# Fitting a Helical Minibinder to a MafI Family Immunity Protein

The binding site on this bacterial MafI family immunity protein combines a small nonpolar patch with many aspartates and glutamates. Nonpolar surface favors burial, whereas a carboxylate gives up its water reluctantly unless it finds a polar partner. A binder has to accommodate both.

Target sequence: MDHKTFRKLALGILEDLKPTYPEDRLIDAEIMITHGESKIALENICSNIHEFDISISRKLFDSIKELGSILNLNPSDWQDIEHLVKKD

Starting binder, 66 residues: PRELLRRALERAADNAGRQIELARKRVERLPPGSPERERAELDIEKYESIVRNADSILEVLAREAA

In silico complex, binder last:
Amino acid sequence: MDHKTFRKLALGILEDLKPTYPEDRLIDAEIMITHGESKIALENICSNIHEFDISISRKLFDSIKELGSILNLNPSDWQDIEHLVKKD
Amino acid sequence: PRELLRRALERAADNAGRQIELARKRVERLPPGSPERERAELDIEKYESIVRNADSILEVLAREAA
């Protein structure tokens, strides 16, 4: 995955979270991503989805898993939120 | 200047630190070997990773500002 596609996907995750994710935490995650700290940003995003029990789409979860794998996050970061994926 | 990044990292570390304290209290009240206690212990490890990772970046930013 090239850097342009990666950044677009990461910012797209935040856009999809916007209606349900706390605004102050969304702003912080965006700052981390735009300043080149995407690994801790995604760790932070996963922890907040878990903390606030945010319902997420299958597509959004798959994006988080893909980026987490690329960034070498601990798989538990996305595994702990898989139960929050909306049932189709 | 990376002041916005520094503030975002400090807030993330502070939030994770609060979650560590809450999880430690749960561990104290739960039976050894229970699934709930094991989950709380894993939560502590996850939040400690966030704190360490945030503090590592903050240290780099502090050296760059010197």

At the start, the binder's first helix lays Leu4, Leu5, Ala8 and Leu9 over the patch around target Ile31 and Met32, while its second helix runs past target Glu37, Glu43 and Asp80. All structures and binding effects here are computed, not measured, and may be mistaken.

## 1. Isoleucine 50 to valine and asparagine 53 to arginine

This mutant is predicted to bind more tightly than the starting design. On the second helix, Arg53 turns a hydrogen bond with target Glu43 into a salt bridge, and Val50 rests against that glutamate as isoleucine did. Binder Asn15 also gains a hydrogen bond to target Ser47. The new charge pair plausibly outweighs the arginine's closeness to target Lys39, although neither mutation is tested alone. Both are carried forward in the best design so far.

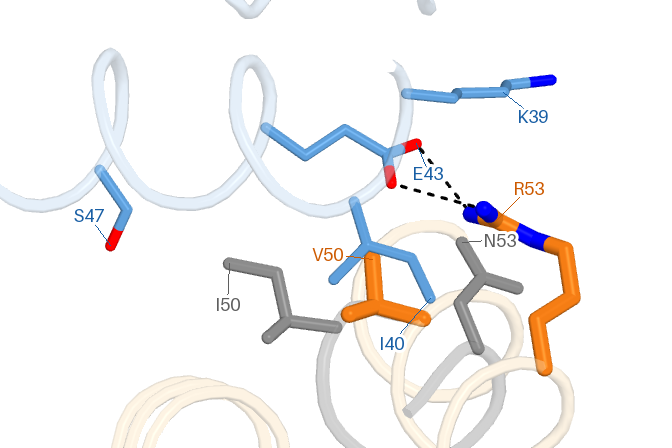
Isoleucine 50 to valine and asparagine 53 to arginine beside target Lys39 and Glu43, with old side chains gray, new ones orange and target residues blue. Throughout, dashed lines are the polar contacts of just the one model drawn; only those that persist from model to model count as bonds in the text.

## 2. Alanine 8 to valine and arginine 39 to lysine

Predicted affinity is about that of the best design so far, so neither mutation is kept. On the first helix, Val8 retains contact with target Asp28 and Met32 and adds Ile31, which binder Leu5 gives up. On the second, Lys39 preserves the salt bridge to target Asp80. The exchange looks even.

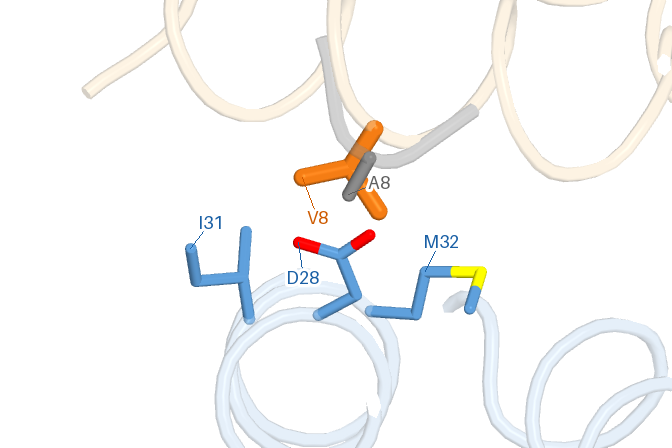
Alanine 8 to valine beside target Asp28, Ile31 and Met32.

## 3. Alanine 8 to valine and lysine 46 to methionine

This pair is expected to reduce affinity and is set aside. Lys46, on the second helix, touches target Asn74, hydrogen bonds to Ser76 and forms a salt bridge with Asp77. Uncharged methionine instead lies against target Ser47, His50 and Asp80, while binder Leu5 and Ala12 lose target Met32. Since Val8 is tolerated in mutant 2, the missing lysine is the likelier cause.

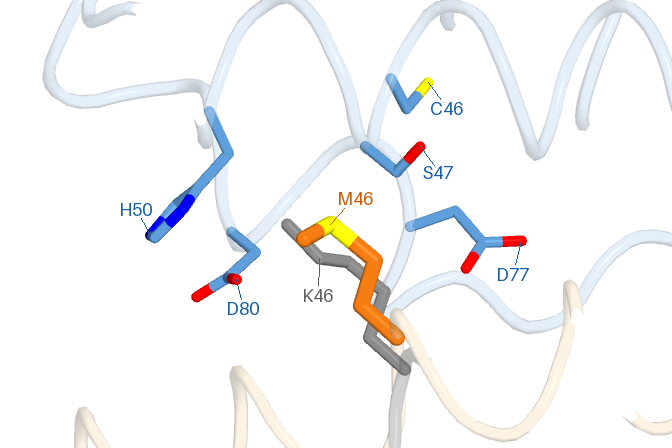
Lysine 46 to methionine near target Ser47, His50, Asp77 and Asp80, with the old binder overlaid on the new pose.

## 4. Arginine 11 to leucine and tyrosine 47 to valine

The mutant greatly underperforms in silico and is discarded. Arg11, on the first helix, forms a salt bridge with target Asp28, whereas Tyr47, on the second, only grazes target Ser47. The mutant cannot be placed reliably on the target, so its contacts are unknown. Leucine's inability to pair with a carboxylate is a reasonable suspect.

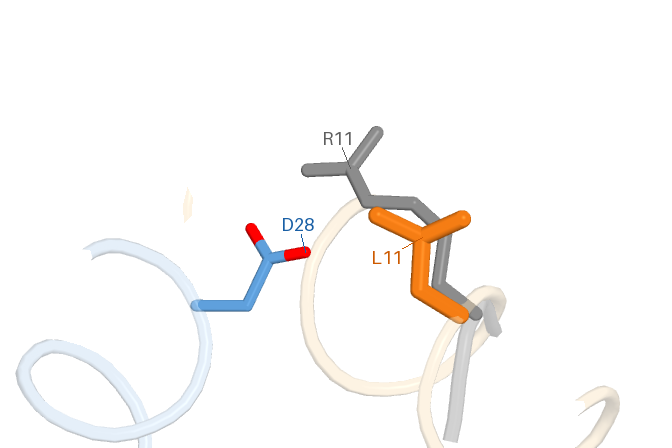
Arginine 11 to leucine, shown with target Asp28.

## 5. Asparagine 15 to leucine and isoleucine 57 to tyrosine

Binding is predicted to be far weaker, and both mutations are dropped. Leu15 still touches target Ser47 but cannot supply asparagine's hydrogen bond, and binder Gln19, a turn along the first helix, loses its bond to target Glu51. On the second helix, Tyr57 keeps contact with target Glu37 and adds a hydrogen bond. Either the lost polar pairings or tyrosine's bulk could be responsible.

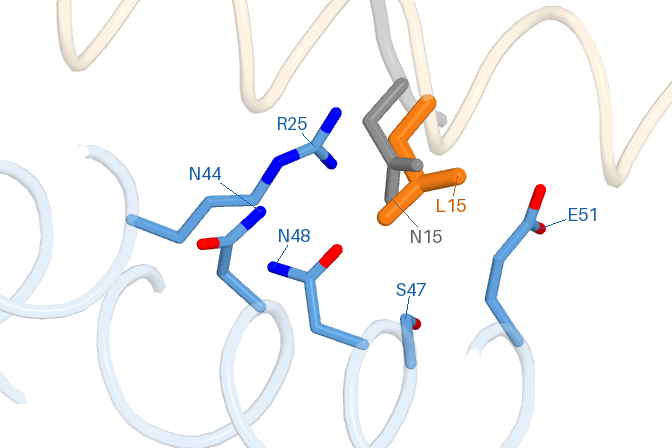
Asparagine 15 to leucine among target Asn44, Ser47, Asn48 and Glu51.

## 6. Alanine 12 to leucine and lysine 46 to phenylalanine

These mutations are expected to reduce affinity sharply and are not retained. Ala12, on the first helix, touches target Met32, and leucine extends to Ile40 and Asn44 as well. Phe46 meets target Ser47 and Asp77 without lysine's polar bonds. The binder shifts, breaking its links from Asn15 to target Ser47 and from Arg39 to target Asp80. Crowding and lost charge may both contribute.

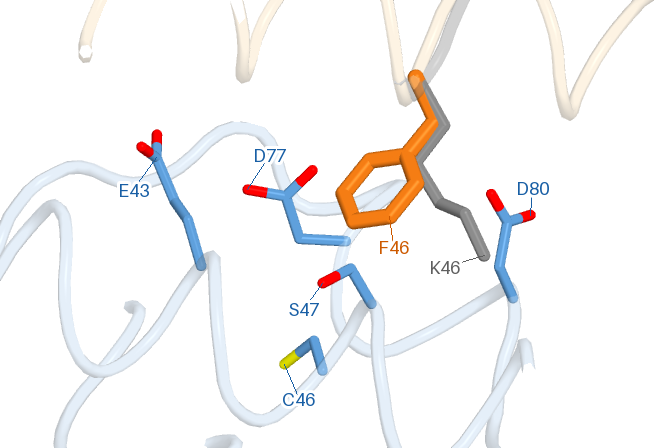
Lysine 46 to phenylalanine near target Ser47, Asp77 and Asp80, with the old binder overlaid on the new pose.

## 7. Proline 1 to serine and alanine 8 to valine

Computed binding is essentially unchanged, and the best design so far stands. Proline at the binder's tip has no lasting contact, whereas Ser1 makes a backbone hydrogen bond to target His35. Val8 again takes over target Ile31 from binder Leu5. Binder Arg39 loses its salt bridge to target Asp80, perhaps offsetting the new bond.

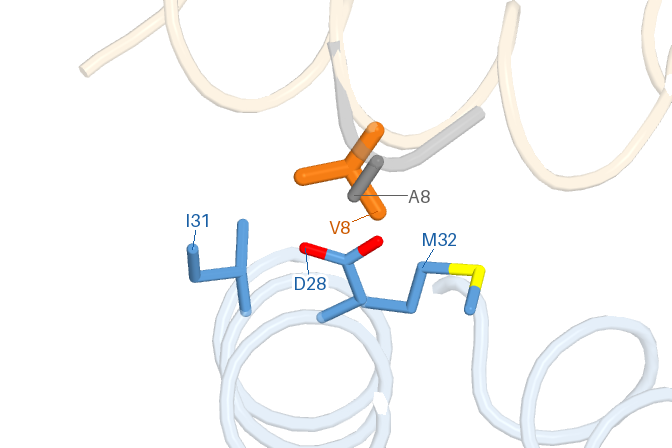
Alanine 8 to valine, shown with target Asp28, Ile31 and Met32.

## 8. Arginine 11 to lysine and glutamine 19 to glycine

This mutant is predicted to bind more weakly and is left behind. Lys11 maintains the salt bridge to target Asp28, but Gly19 has no side chain to hydrogen bond with target Glu51. Glycine also tends to destabilize helices, so position 19 is the more probable source of the loss.

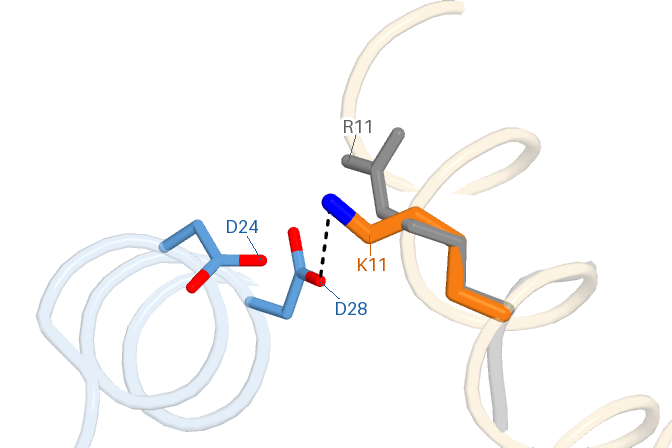
Arginine 11 to lysine near target Asp24 and Asp28.

## 9. Glutamine 19 to leucine and arginine 53 to lysine

In silico, the mutant roughly matches the best design so far and does not replace it. Leu19 trades the hydrogen bond to target Glu51 for packing against target Ser47, Asn48, Glu51 and Phe52. Lys53 conserves the salt bridge with target Glu43. Packing can apparently stand in for a polar bond at position 19.

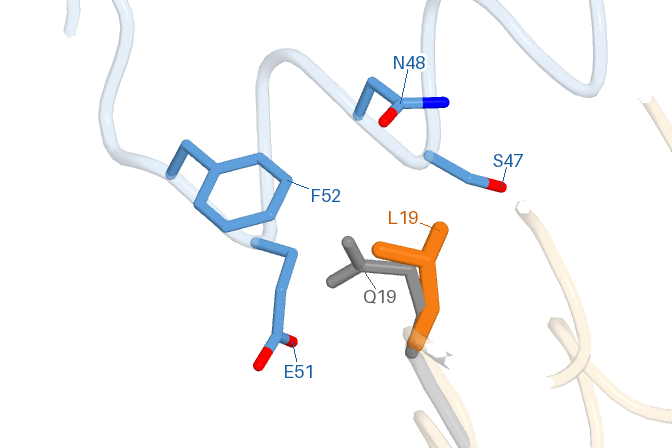
Glutamine 19 to leucine beside target Ser47, Asn48, Glu51 and Phe52, with the old binder overlaid on the new pose.

## 10. Arginine 18 to alanine and lysine 46 to threonine

A large loss of affinity is predicted, so the pair is rejected. Ala18 removes a first-helix salt bridge to target Glu51, along with a close approach to the like-charged target Arg25. Short Thr46 scarcely reaches target Asn74, Ser76 and Asp77. As in mutants 3 and 6, the decline accompanies an uncharged residue 46, suggesting that a long cation matters there.

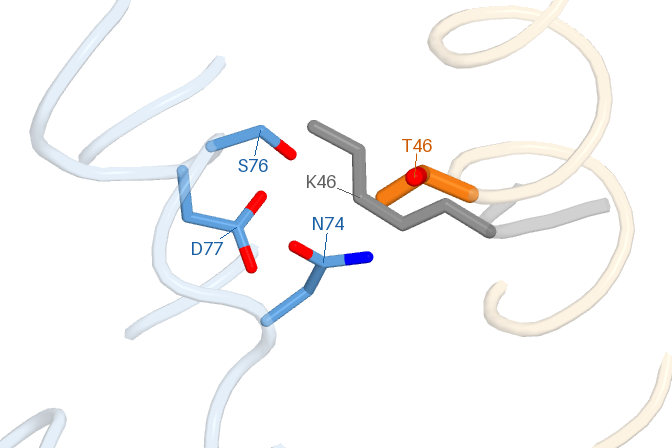
Lysine 46 to threonine near target Asn74, Ser76 and Asp77.

## 11. Tyrosine 47 to glutamine and alanine 54 to phenylalanine

This combination underperforms by a wide margin in silico and is dropped. Residue 47 remains at the fringe of the interface. Ala54, on the second helix, only brushes target Ile40, but phenylalanine presses against Met32, Ile40 and Asn44. Binder Leu5, Leu9 and Ala12 lose target Ile31, Ile40 and Met32, respectively, so the ring may be displacing existing packing.

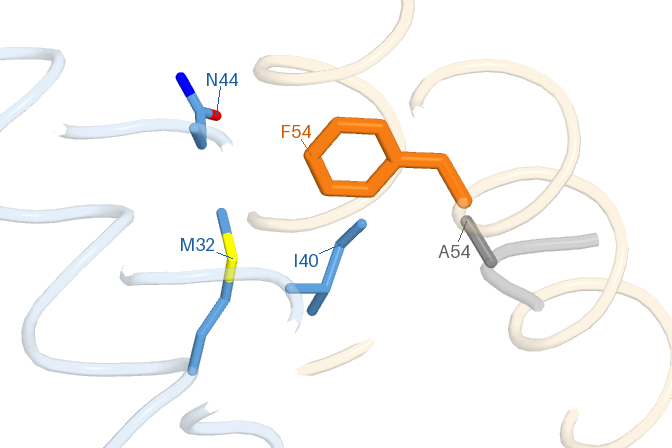
Alanine 54 to phenylalanine beside target Met32, Ile40 and Asn44.

## 12. Arginine 11 to isoleucine and glutamine 19 to serine

The mutant is predicted to bind much more weakly and is not kept. Ile11 hardly reaches target Asp28 and cannot form a salt bridge, while Ser19 loses target Glu51 and merely skims Ser47. Together with mutant 4, this suggests that nonpolar residues suit position 11 poorly, though shortening residue 19 may add to the cost.

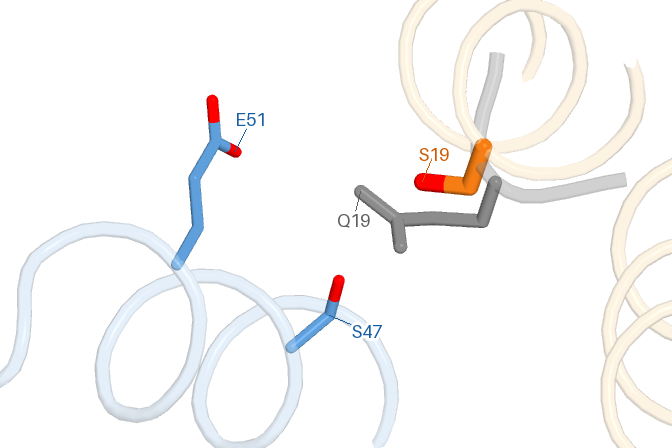
Glutamine 19 to serine near target Ser47 and Glu51.

## 13. Leucine 4 to methionine and isoleucine 57 to asparagine

Little change in affinity is expected, and neither mutation is adopted. Met4 covers target Ile31 as leucine does. Asn57 stays against target Glu37 and adds a hydrogen bond, which may earn little because both partners can already bond to water.

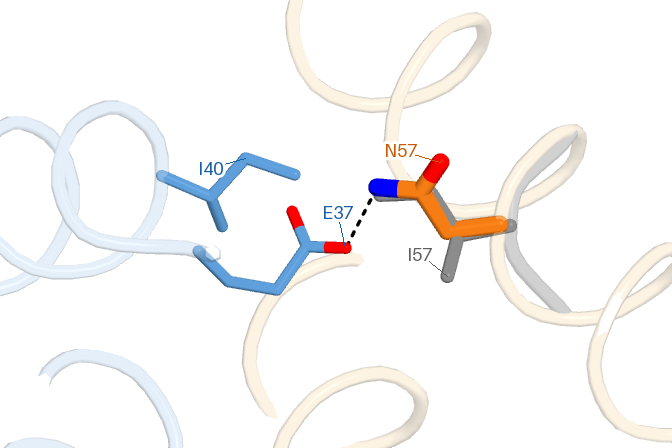
Isoleucine 57 to asparagine near target Glu37 and Ile40.

## 14. Lysine 46 to arginine and isoleucine 57 to valine

The mutant performs comparably in silico, leaving the best design so far in place. Arg46 lacks lysine's hydrogen bond to target Ser76 but forms salt bridges with Asp77 and Asp80. Val57 still touches target Glu37. Tolerance of arginine supports the inference that position 46 needs positive charge.

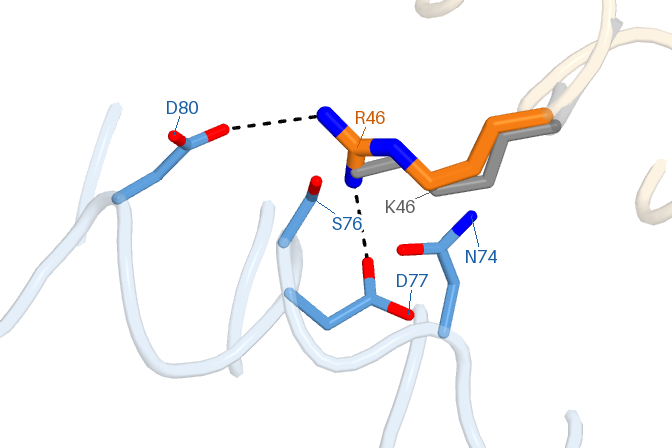
Lysine 46 to arginine among target Asn74, Ser76, Asp77 and Asp80.

## 15. Alanine 12 to serine and arginine 18 to tyrosine

Weaker binding is predicted, and the pair is set aside. Ser12 keeps alanine's contact with target Met32 but brings a hydroxyl to a nonpolar surface. Tyr18 replaces the salt bridge to target Glu51 with a glancing contact. Either change could account for the decline.

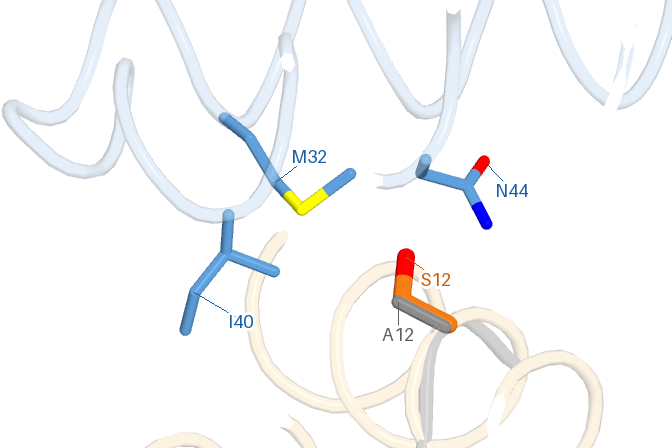
Alanine 12 to serine near target Met32, Ile40 and Asn44.

## 16. Arginine 18 to glutamate and tyrosine 47 to histidine

Predicted affinity stays about level, and the mutations are not carried forward. His47, like tyrosine, grazes target Ser47. Glu18 puts a negative charge beside target Glu51 in place of a salt bridge, so the contacts do not readily explain the result. Relief of repulsion from target Arg25 may compensate. Arg18 thus appears replaceable, shifting suspicion toward Thr46 in mutant 10 and Ser12 in mutant 15.

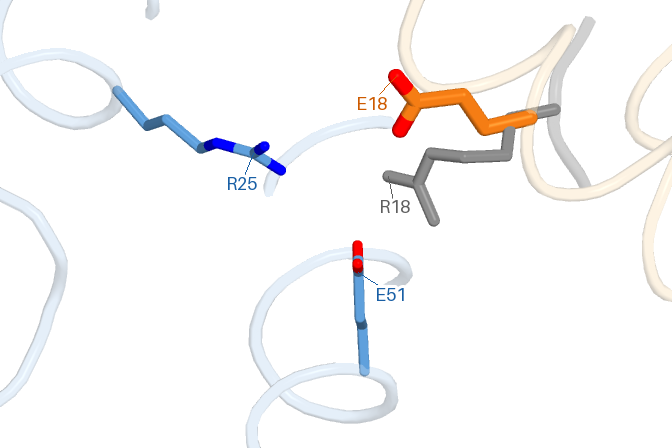
Arginine 18 to glutamate near target Arg25 and Glu51.

## 17. Proline 1 to serine and arginine 39 to lysine

This pair is expected to enhance affinity, and both mutations are kept. Ser1 adds the backbone hydrogen bond to target His35, while binder Lys39 preserves the salt bridge to target Asp80. Neither mutation brings a predicted gain alongside Val8, in mutants 2 and 7. Holding both contacts at once may be the advantage, but the credit cannot be divided.

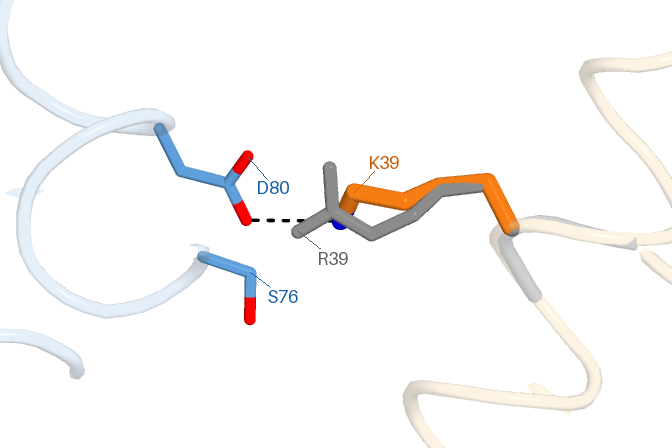
Arginine 39 to lysine near target Ser76 and Asp80.

## The resulting design

Mutant 17 is the best overall and is predicted to bind far more tightly than the start. It carries proline 1 to serine, arginine 39 to lysine, isoleucine 50 to valine and asparagine 53 to arginine.

Final sequence: SRELLRRALERAADNAGRQIELARKRVERLPPGSPEREKAELDIEKYESVVRRADSILEVLAREAA

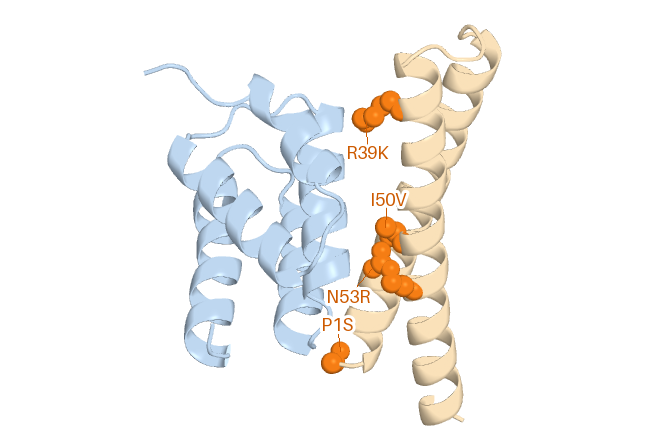
The final complex, with the target pale blue, the binder pale orange and side chains that differ from the start as orange spheres.

## What this target wants from a binder

The predictions favor a snug nonpolar patch supported by long, positive side chains. Binder leucines 4, 5 and 9 and alanines 8 and 12 cover the surface around target Ile31, Met32 and Ile40. Lysine or arginine at binder positions 11, 39, 46 and 53 pairs with target Asp28, Asp80, Asp77 and Glu43, respectively, with the evidence strongest at 46. The favored design also bonds Ser1 to target His35 and Asn15 to target Ser47, and has a residue 19 long enough to reach target Glu51.

Because the mutations come in pairs, each rule is an inference. The predictions disfavor uncharged residues at binder positions 11 and 46, bulk at 12 and 54, and very short residues at 19, and they cast doubt on serine at 12, leucine at 15 and tyrosine at 57.